Side-chain substitutions in a minibinder against GroES

The starting design was an 88-residue minibinder that laid its first two helices against the co-chaperonin GroES of Pseudomonas putida. All structures and outcomes described here were computed, by predicting each complex and evaluating its interface, and none was measured.

Target sequence: MKLRPLHDRVVIRRSEEESKTAGGIVLPGSAAEKPNRGEVVAVGTGRILENGEVRALAVKVGDKVVFGPYSGSNTVKVDGEDLLVMAENEILAVIEG

Starting binder sequence: SRYMRELRAILPNLQFILPLMDKMEKEGASKDDRKLLKAAFKTLQRKVALLVEDYPKNKKAKQAKKLAKRGDKDAVKKIMKLILKMMQ

Predicted starting complex, target first:
Amino acid sequence: MKLRPLHDRVVIRRSEEESKTAGGIVLPGSAAEKPNRGEVVAVGTGRILENGEVRALAVKVGDKVVFGPYSGSNTVKVDGEDLLVMAENEILAVIEG
Amino acid sequence: SRYMRELRAILPNLQFILPLMDKMEKEGASKDDRKLLKAAFKTLQRKVALLVEDYPKNKKAKQAKKLAKRGDKDAVKKIMKLILKMMQ
Repeated sequence: MKLRPLHDRVVIRRSEEESKTAGGIVLPGSAAEKPNRGEVVAVGTGRILENGEVRALAVKVGDKVVFGPYSGSNTVKVDGEDLLVMAENEILAVIEG
Repeated sequence: SRYMRELRAILPNLQFILPLMDKMEKEGASKDDRKLLKAAFKTLQRKVALLVEDYPKNKKAKQAKKLAKRGDKDAVKKIMKLILKMMQ
């Protein structure tokens, strides 16, 4: 079953804080300043502006993103997987560019 | 309100950027740090542009937009002061 976010919401699959493979890359970003990371798996139709027009989101499915430390408040379980739902504006960076 | 939500969305970007810039100054900038900083500024610029689009007569929002294009540490500190004032 697919989760379909409304408007300016996006669905993110959270990455592990670090890749823990033996010999793999360990990404330092310790403690309190470690940004949350994930991949966008669904996007809403757009942000509704004050004038009623709909503006497309700046992220798309497949983008790798960093989001804020408090952005994990809306977790939804889909097919046994925890996914995050957040507003586009909770994203701090799109890593791939 | 939408105004307050947009302002609250900008602060985390500033709080992410400043420590990253400090780290890069003190410890040297890795290739990944530079890419991450560039991406974070791009997102900041988009959020401030949205604020100006939604509130085109707000002088502080326009000032924040100009500062975001400078991309230096002093500009980021000034944006934070503006945003905090706007939230009062």

On helix 1, binder R2 and E6 formed salt bridges with target E50 and R47, respectively. Further along, A9 rested on target N89, N13 hydrogen-bonded to the backbone of target L92, and F16 lay against target V66 and L92. On helix 2, binder T43 also met L92, while K47 hydrogen-bonded to the backbone of target N89 and I91. Binder R46, E53 and D54 paired with target E88, R55 and R47, in that order.

Each variant was compared with the reference, the best design up to that point. All mutations were in the binder.

The first variant, R5E, was predicted to bind better than the starting design. The arginine on helix 1 had only grazed target N89, whereas the glutamate formed a salt bridge with target R47. That pairing apparently outweighed the cost of placing a negative charge near target D8. This variant became the reference.

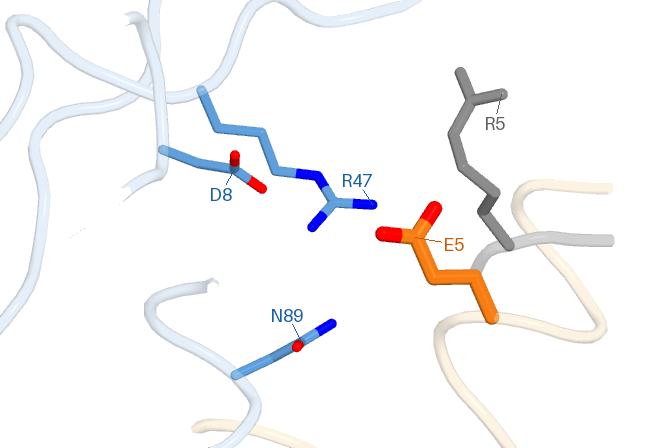
R5E with target D8, R47 and N89, showing the old side chain in gray, the new one in orange and target residues in blue. Each close-up shows one of several predicted models, with close polar atoms joined by dashes; the description keeps to bonds found in a majority of the models.

With D54R on helix 2, predicted affinity was lower. In the reference, the aspartate paired with target R55. Arginine gave up that salt bridge and brought a positive charge close to target R47, probably turning attraction into repulsion. D54 was retained.

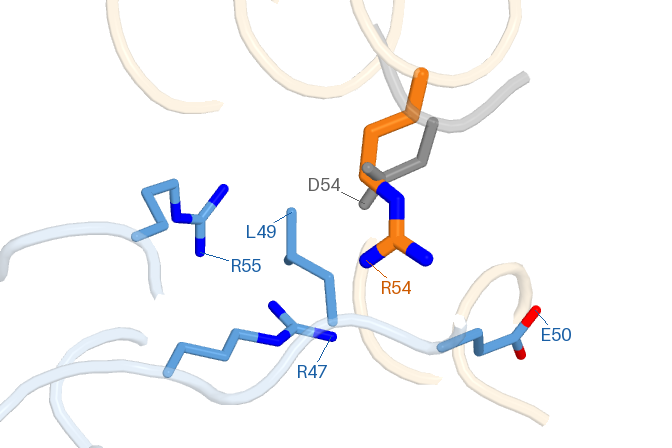
D54R with target R47, L49, E50 and R55.

Combining L20F on helix 1 with R46T on helix 2 gave a variant predicted to bind far worse. Binder L20 had made no consistent contact, but R46 had hydrogen-bonded to the backbone of target A56, lain against A58 and paired with E88. Threonine is short and uncharged, so it was a plausible cause. However, the variant could not be placed reliably on the target, and the effects of the mutations could not be separated.

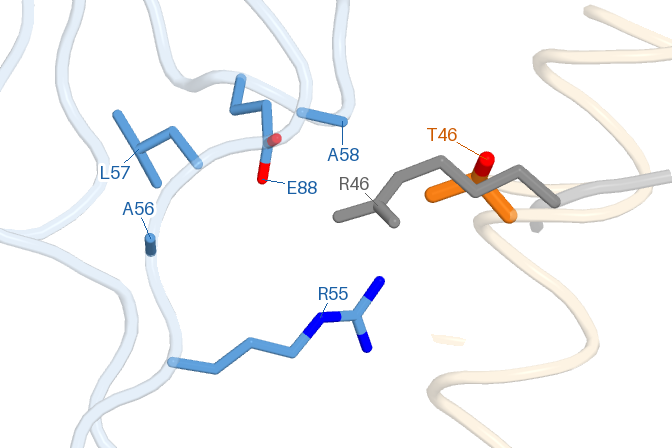
R46T with target R55, A56, L57, A58 and E88.

R2K together with R46W lowered predicted affinity. Lysine at binder position 2 still touched target E50 and remained near the like charge of R47, but it lost the salt bridge to E50 and a hydrogen bond to the I48 backbone. Tryptophan at position 46 lay against target A58 and E88 without the arginine's hydrogen bond or salt bridge. Both sites thus kept surface contact while losing polar interactions, and either could have contributed.

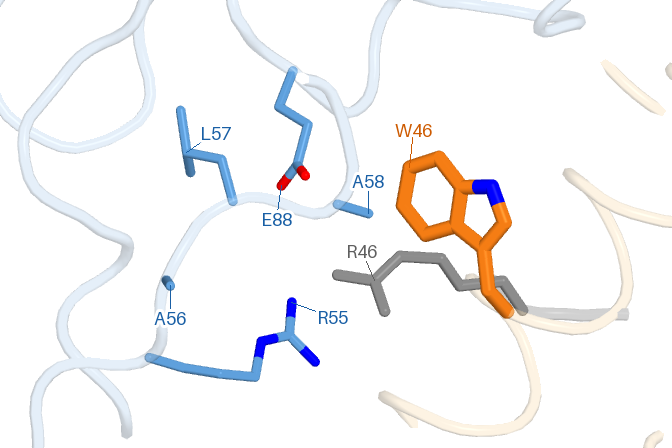
R46W beside target A56, A58 and E88.

The helix 2 pair A39W and T43W was predicted to bind far worse. Binder A39 had sat at the edge of contact with target L92, A93 and V94, while T43 had rested on L92 and hydrogen-bonded to its backbone. No dependable model of the new complex emerged. The bulky indole rings may have left the helix too little room to approach this target strand.

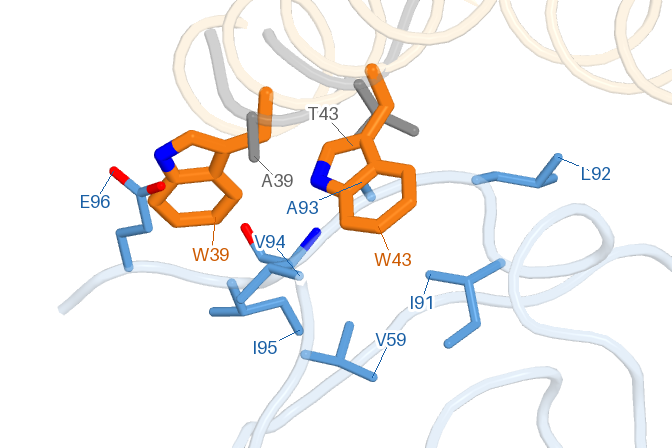
A39W and T43W with target V59 and the stretch from I91 to E96.

A39M alone also caused a large fall in predicted affinity. Methionine reached target V94 and E96, making more contact than alanine had, so the contacts did not explain the loss. One possibility is that a small residue here let helix 2 sit close to the target.

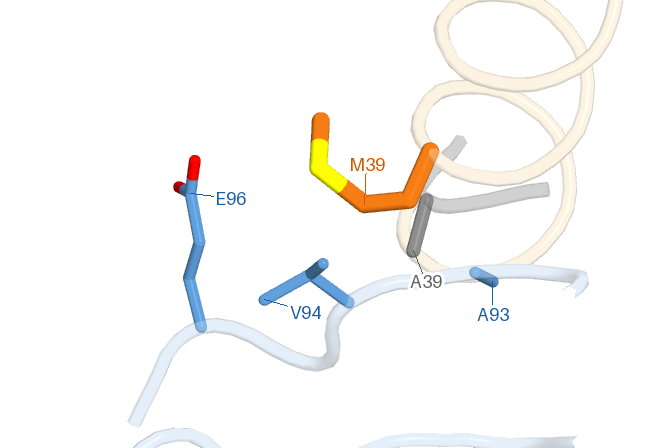
A39M with target A93, V94 and E96.

The R46K variant was predicted to bind worse. Lysine preserved the positive charge and the contact with target A58, but it neither paired with E88 nor bonded to the A56 backbone. Charge alone therefore seemed insufficient. Arginine's longer side chain ends in a broad guanidinium group, which can donate hydrogen bonds in several directions and was probably better able to span these partners.

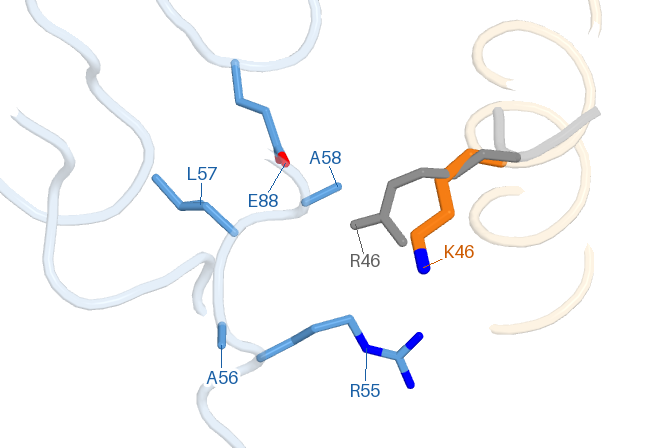
R46K near target A56, A58 and E88.

When K23R on helix 1 was combined with K47H on helix 2, predicted affinity was much lower. Binder K23 had no regular partner, whereas K47 had lain against target N89 and bonded to the backbone of N89 and I91. Histidine is shorter and usually neutral, making it a poor substitute for a lysine that reaches backbone carbonyls. This explanation remained tentative, because the variant's placement was uncertain and neither mutation was tried alone.

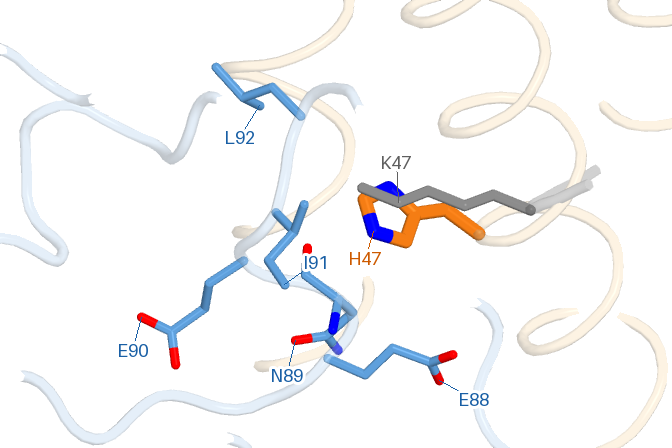
K47H with the target segment from E88 to L92.

R2Q and F16V, both on helix 1, together raised predicted affinity. Glutamine gave up the salt bridge with target E50 and the bond to the I48 backbone, but it settled against L49 and E50, with hydrogen bonding to E50 that included its backbone. It also removed a positive charge from beside target R47. Valine at position 16 lost target V66 and only brushed L92. Elsewhere, binder P12 came against target L92 and binder A39 against target A93, while binder R46 lost its bond to target A56. The contacts suggested glutamine as the source of the gain, although no variant isolated it. Both mutations joined R5E in the reference.

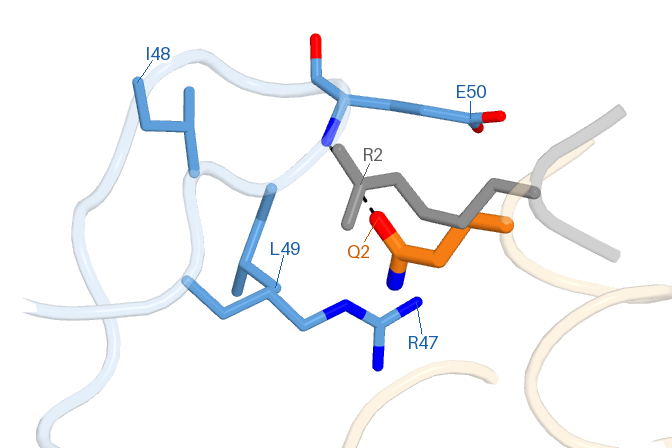
R2Q with target R47, I48, L49 and E50.

Against this new reference, R46N was predicted to bind worse. The short, neutral asparagine made no lasting contact, leaving target A58 and E88 behind, and neighboring binder K47 no longer rested on target N89. As with lysine and tryptophan, the decline accompanied loss of the E88 salt bridge. Arginine stayed.

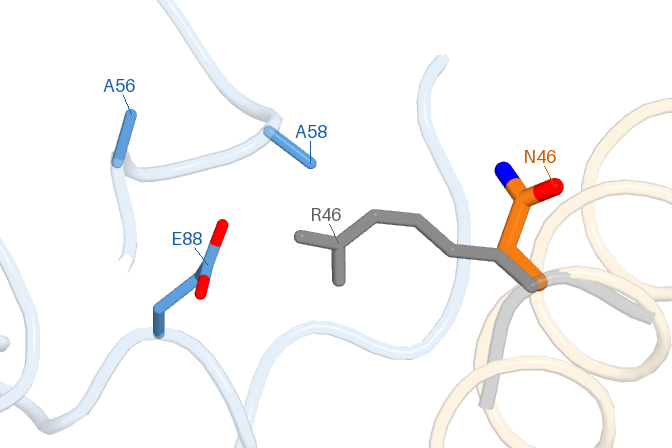
R46N with target A56, A58 and E88.

Predicted affinity dropped sharply with K35M and L36A on helix 2. Binder K35 had lightly touched target I95, E96 and G97, and methionine kept only a glancing contact with E96. Binder L36 had skimmed target R37, V66, A93 and I95, none of which alanine consistently reached. Binder A39 also lost its packing against target A93. Such light contacts did not readily account for so large an effect, although removing both a positive charge near the target's acidic end and some hydrophobic bulk may have unsettled the helix.

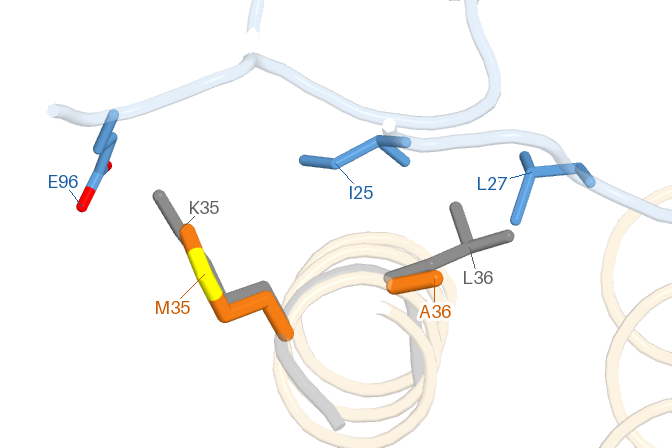
K35M and L36A with target I25, L27 and E96, with the old binder superimposed on the new pose.

A variant carrying P12A and V16F was predicted to bind better. The restored phenylalanine again covered target V66 and L92, a nonpolar patch well suited to an aromatic ring. Alanine at position 12 touched L92 less than proline had, and binder A39 drew back from target A93. Replacing proline may also have steadied helix 1, since proline cannot donate a helical backbone hydrogen bond. The share due to each mutation was unknown, and both were carried forward.

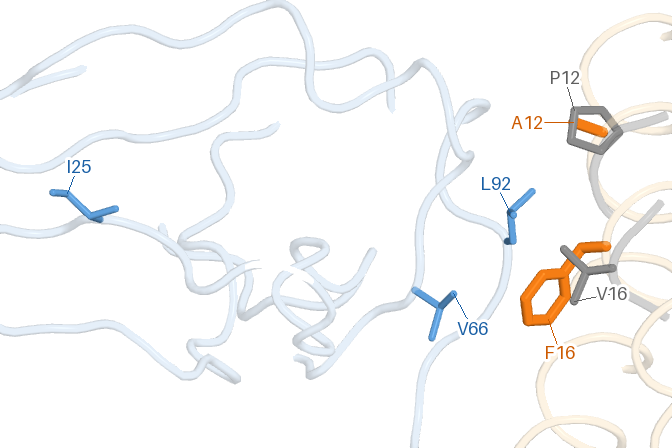
P12A and V16F with target I25, V66 and L92.

Q2E with F16R made predicted affinity far lower. No trustworthy arrangement of the complex was obtained, so only the old contacts offered guidance. Glutamate would put a negative charge where binder Q2 had bonded to target E50, and arginine would put a positive charge where binder F16 had covered the nonpolar V66 and L92. Either mismatch could have been costly.

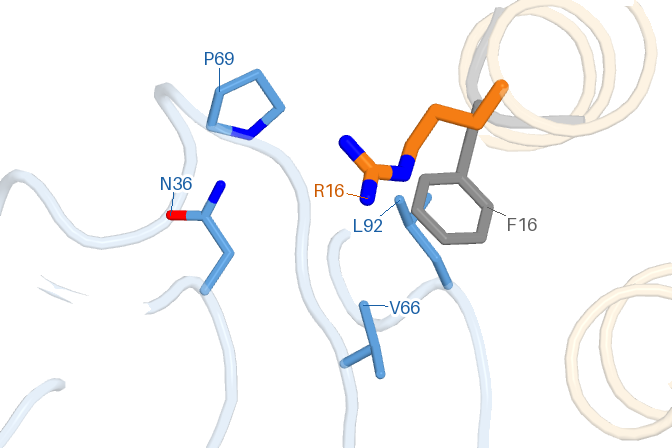
F16R with target N36, V66, P69 and L92.

The combination of S1D and F16G was predicted to bind worse. At the binder's N-terminus, serine had made slight contact with target E50, and aspartate placed a like charge beside it. Glycine removed the contacts with target V66 and L92, and it also tends to destabilize helices. Binder L36 gained contact with target V66, but binder R46 lost its salt bridge to target E88. Neither mutation was kept.

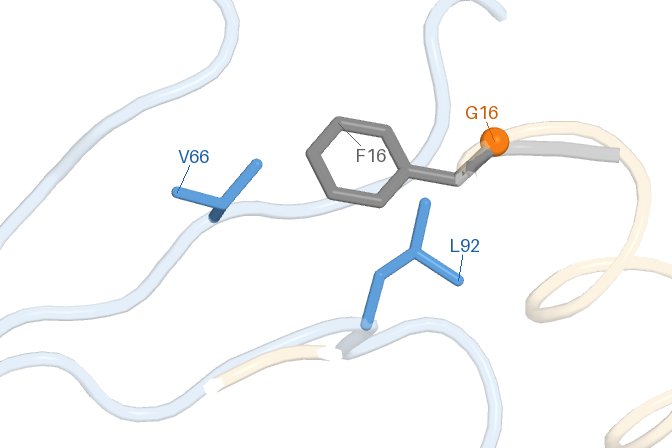
F16G with target V66 and L92.

N13Q on helix 1 left predicted affinity essentially unchanged. The longer amide still lay against target L92 and bonded to its backbone, suggesting that either length could serve. Binder L36 gained contact with target V66 and binder E53 paired with target R55, without a clear net benefit. The reference kept N13.

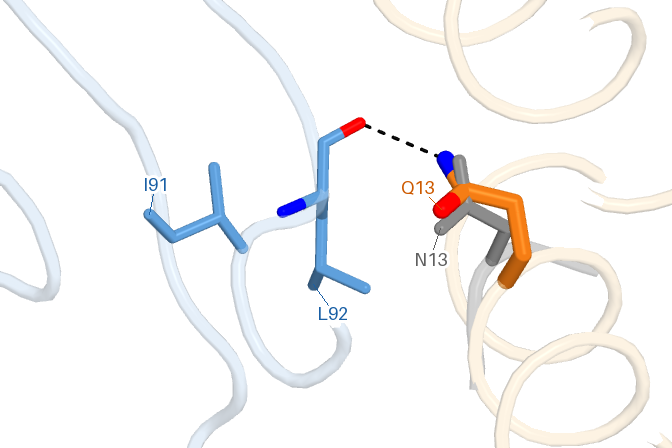
N13Q with target I91 and L92.

With M24I on helix 1 and R34K on helix 2, the design was predicted to bind about as well as the reference. Neither position engaged the target consistently before or after, which fitted the neutral result. Elsewhere, binder L36 met target V66, and binder K35 lost a hydrogen bond to the backbone of target E96. The mutations were not adopted.

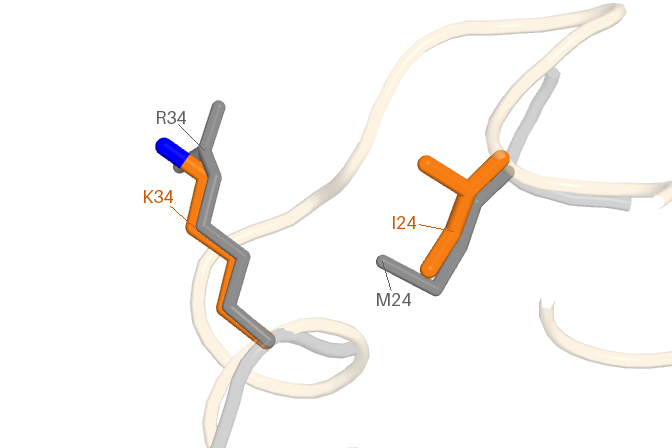
M24I and R34K, with no target residue near enough to be drawn.

The best design overall was the reference established by P12A and V16F. It differed from the start by R2Q, R5E and P12A, since position 16 had returned to phenylalanine. Its interface was modelled with confidence, and it was predicted to bind far better than the starting design.

Final binder sequence: SQYMEELRAILANLQFILPLMDKMEKEGASKDDRKLLKAAFKTLQRKVALLVEDYPKNKKAKQAKKLAKRGDKDAVKKIMKLILKMMQ

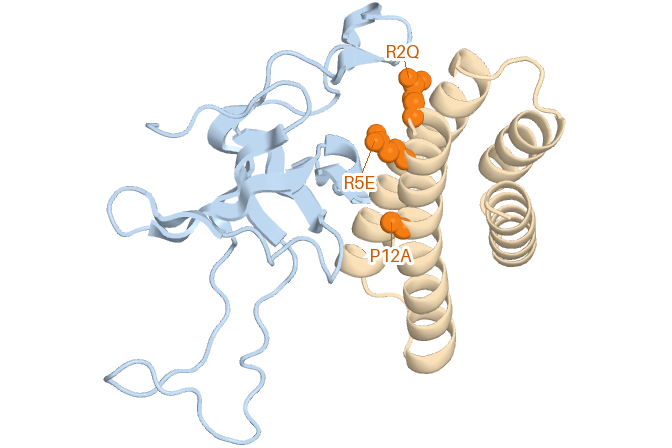
The final complex, with the target in pale blue, the binder in pale orange and side chains that differ from the start as orange spheres.

On helix 1, the predictions favored a neutral hydrogen-bonding residue at position 2 beside target L49 and E50, an acid at position 5 for target R47, and an amide at position 13 for the target L92 backbone. They also favored alanine at position 12 together with phenylalanine at position 16, over target V66 and L92. On helix 2, single mutations supported a small residue at position 39, arginine at position 46 for target E88, and an acid at position 54 for target R55. Paired mutations argued less directly for keeping binder K35, L36 and T43 along the target's C-terminal stretch, and K47 at the backbone of target N89 and I91. The changes to avoid, by these predictions, were added bulk at positions 39 and 43, replacement of R46 even by lysine, a positive charge at position 54 and, probably, an acid at position 2 or a charged or absent side chain at position 16.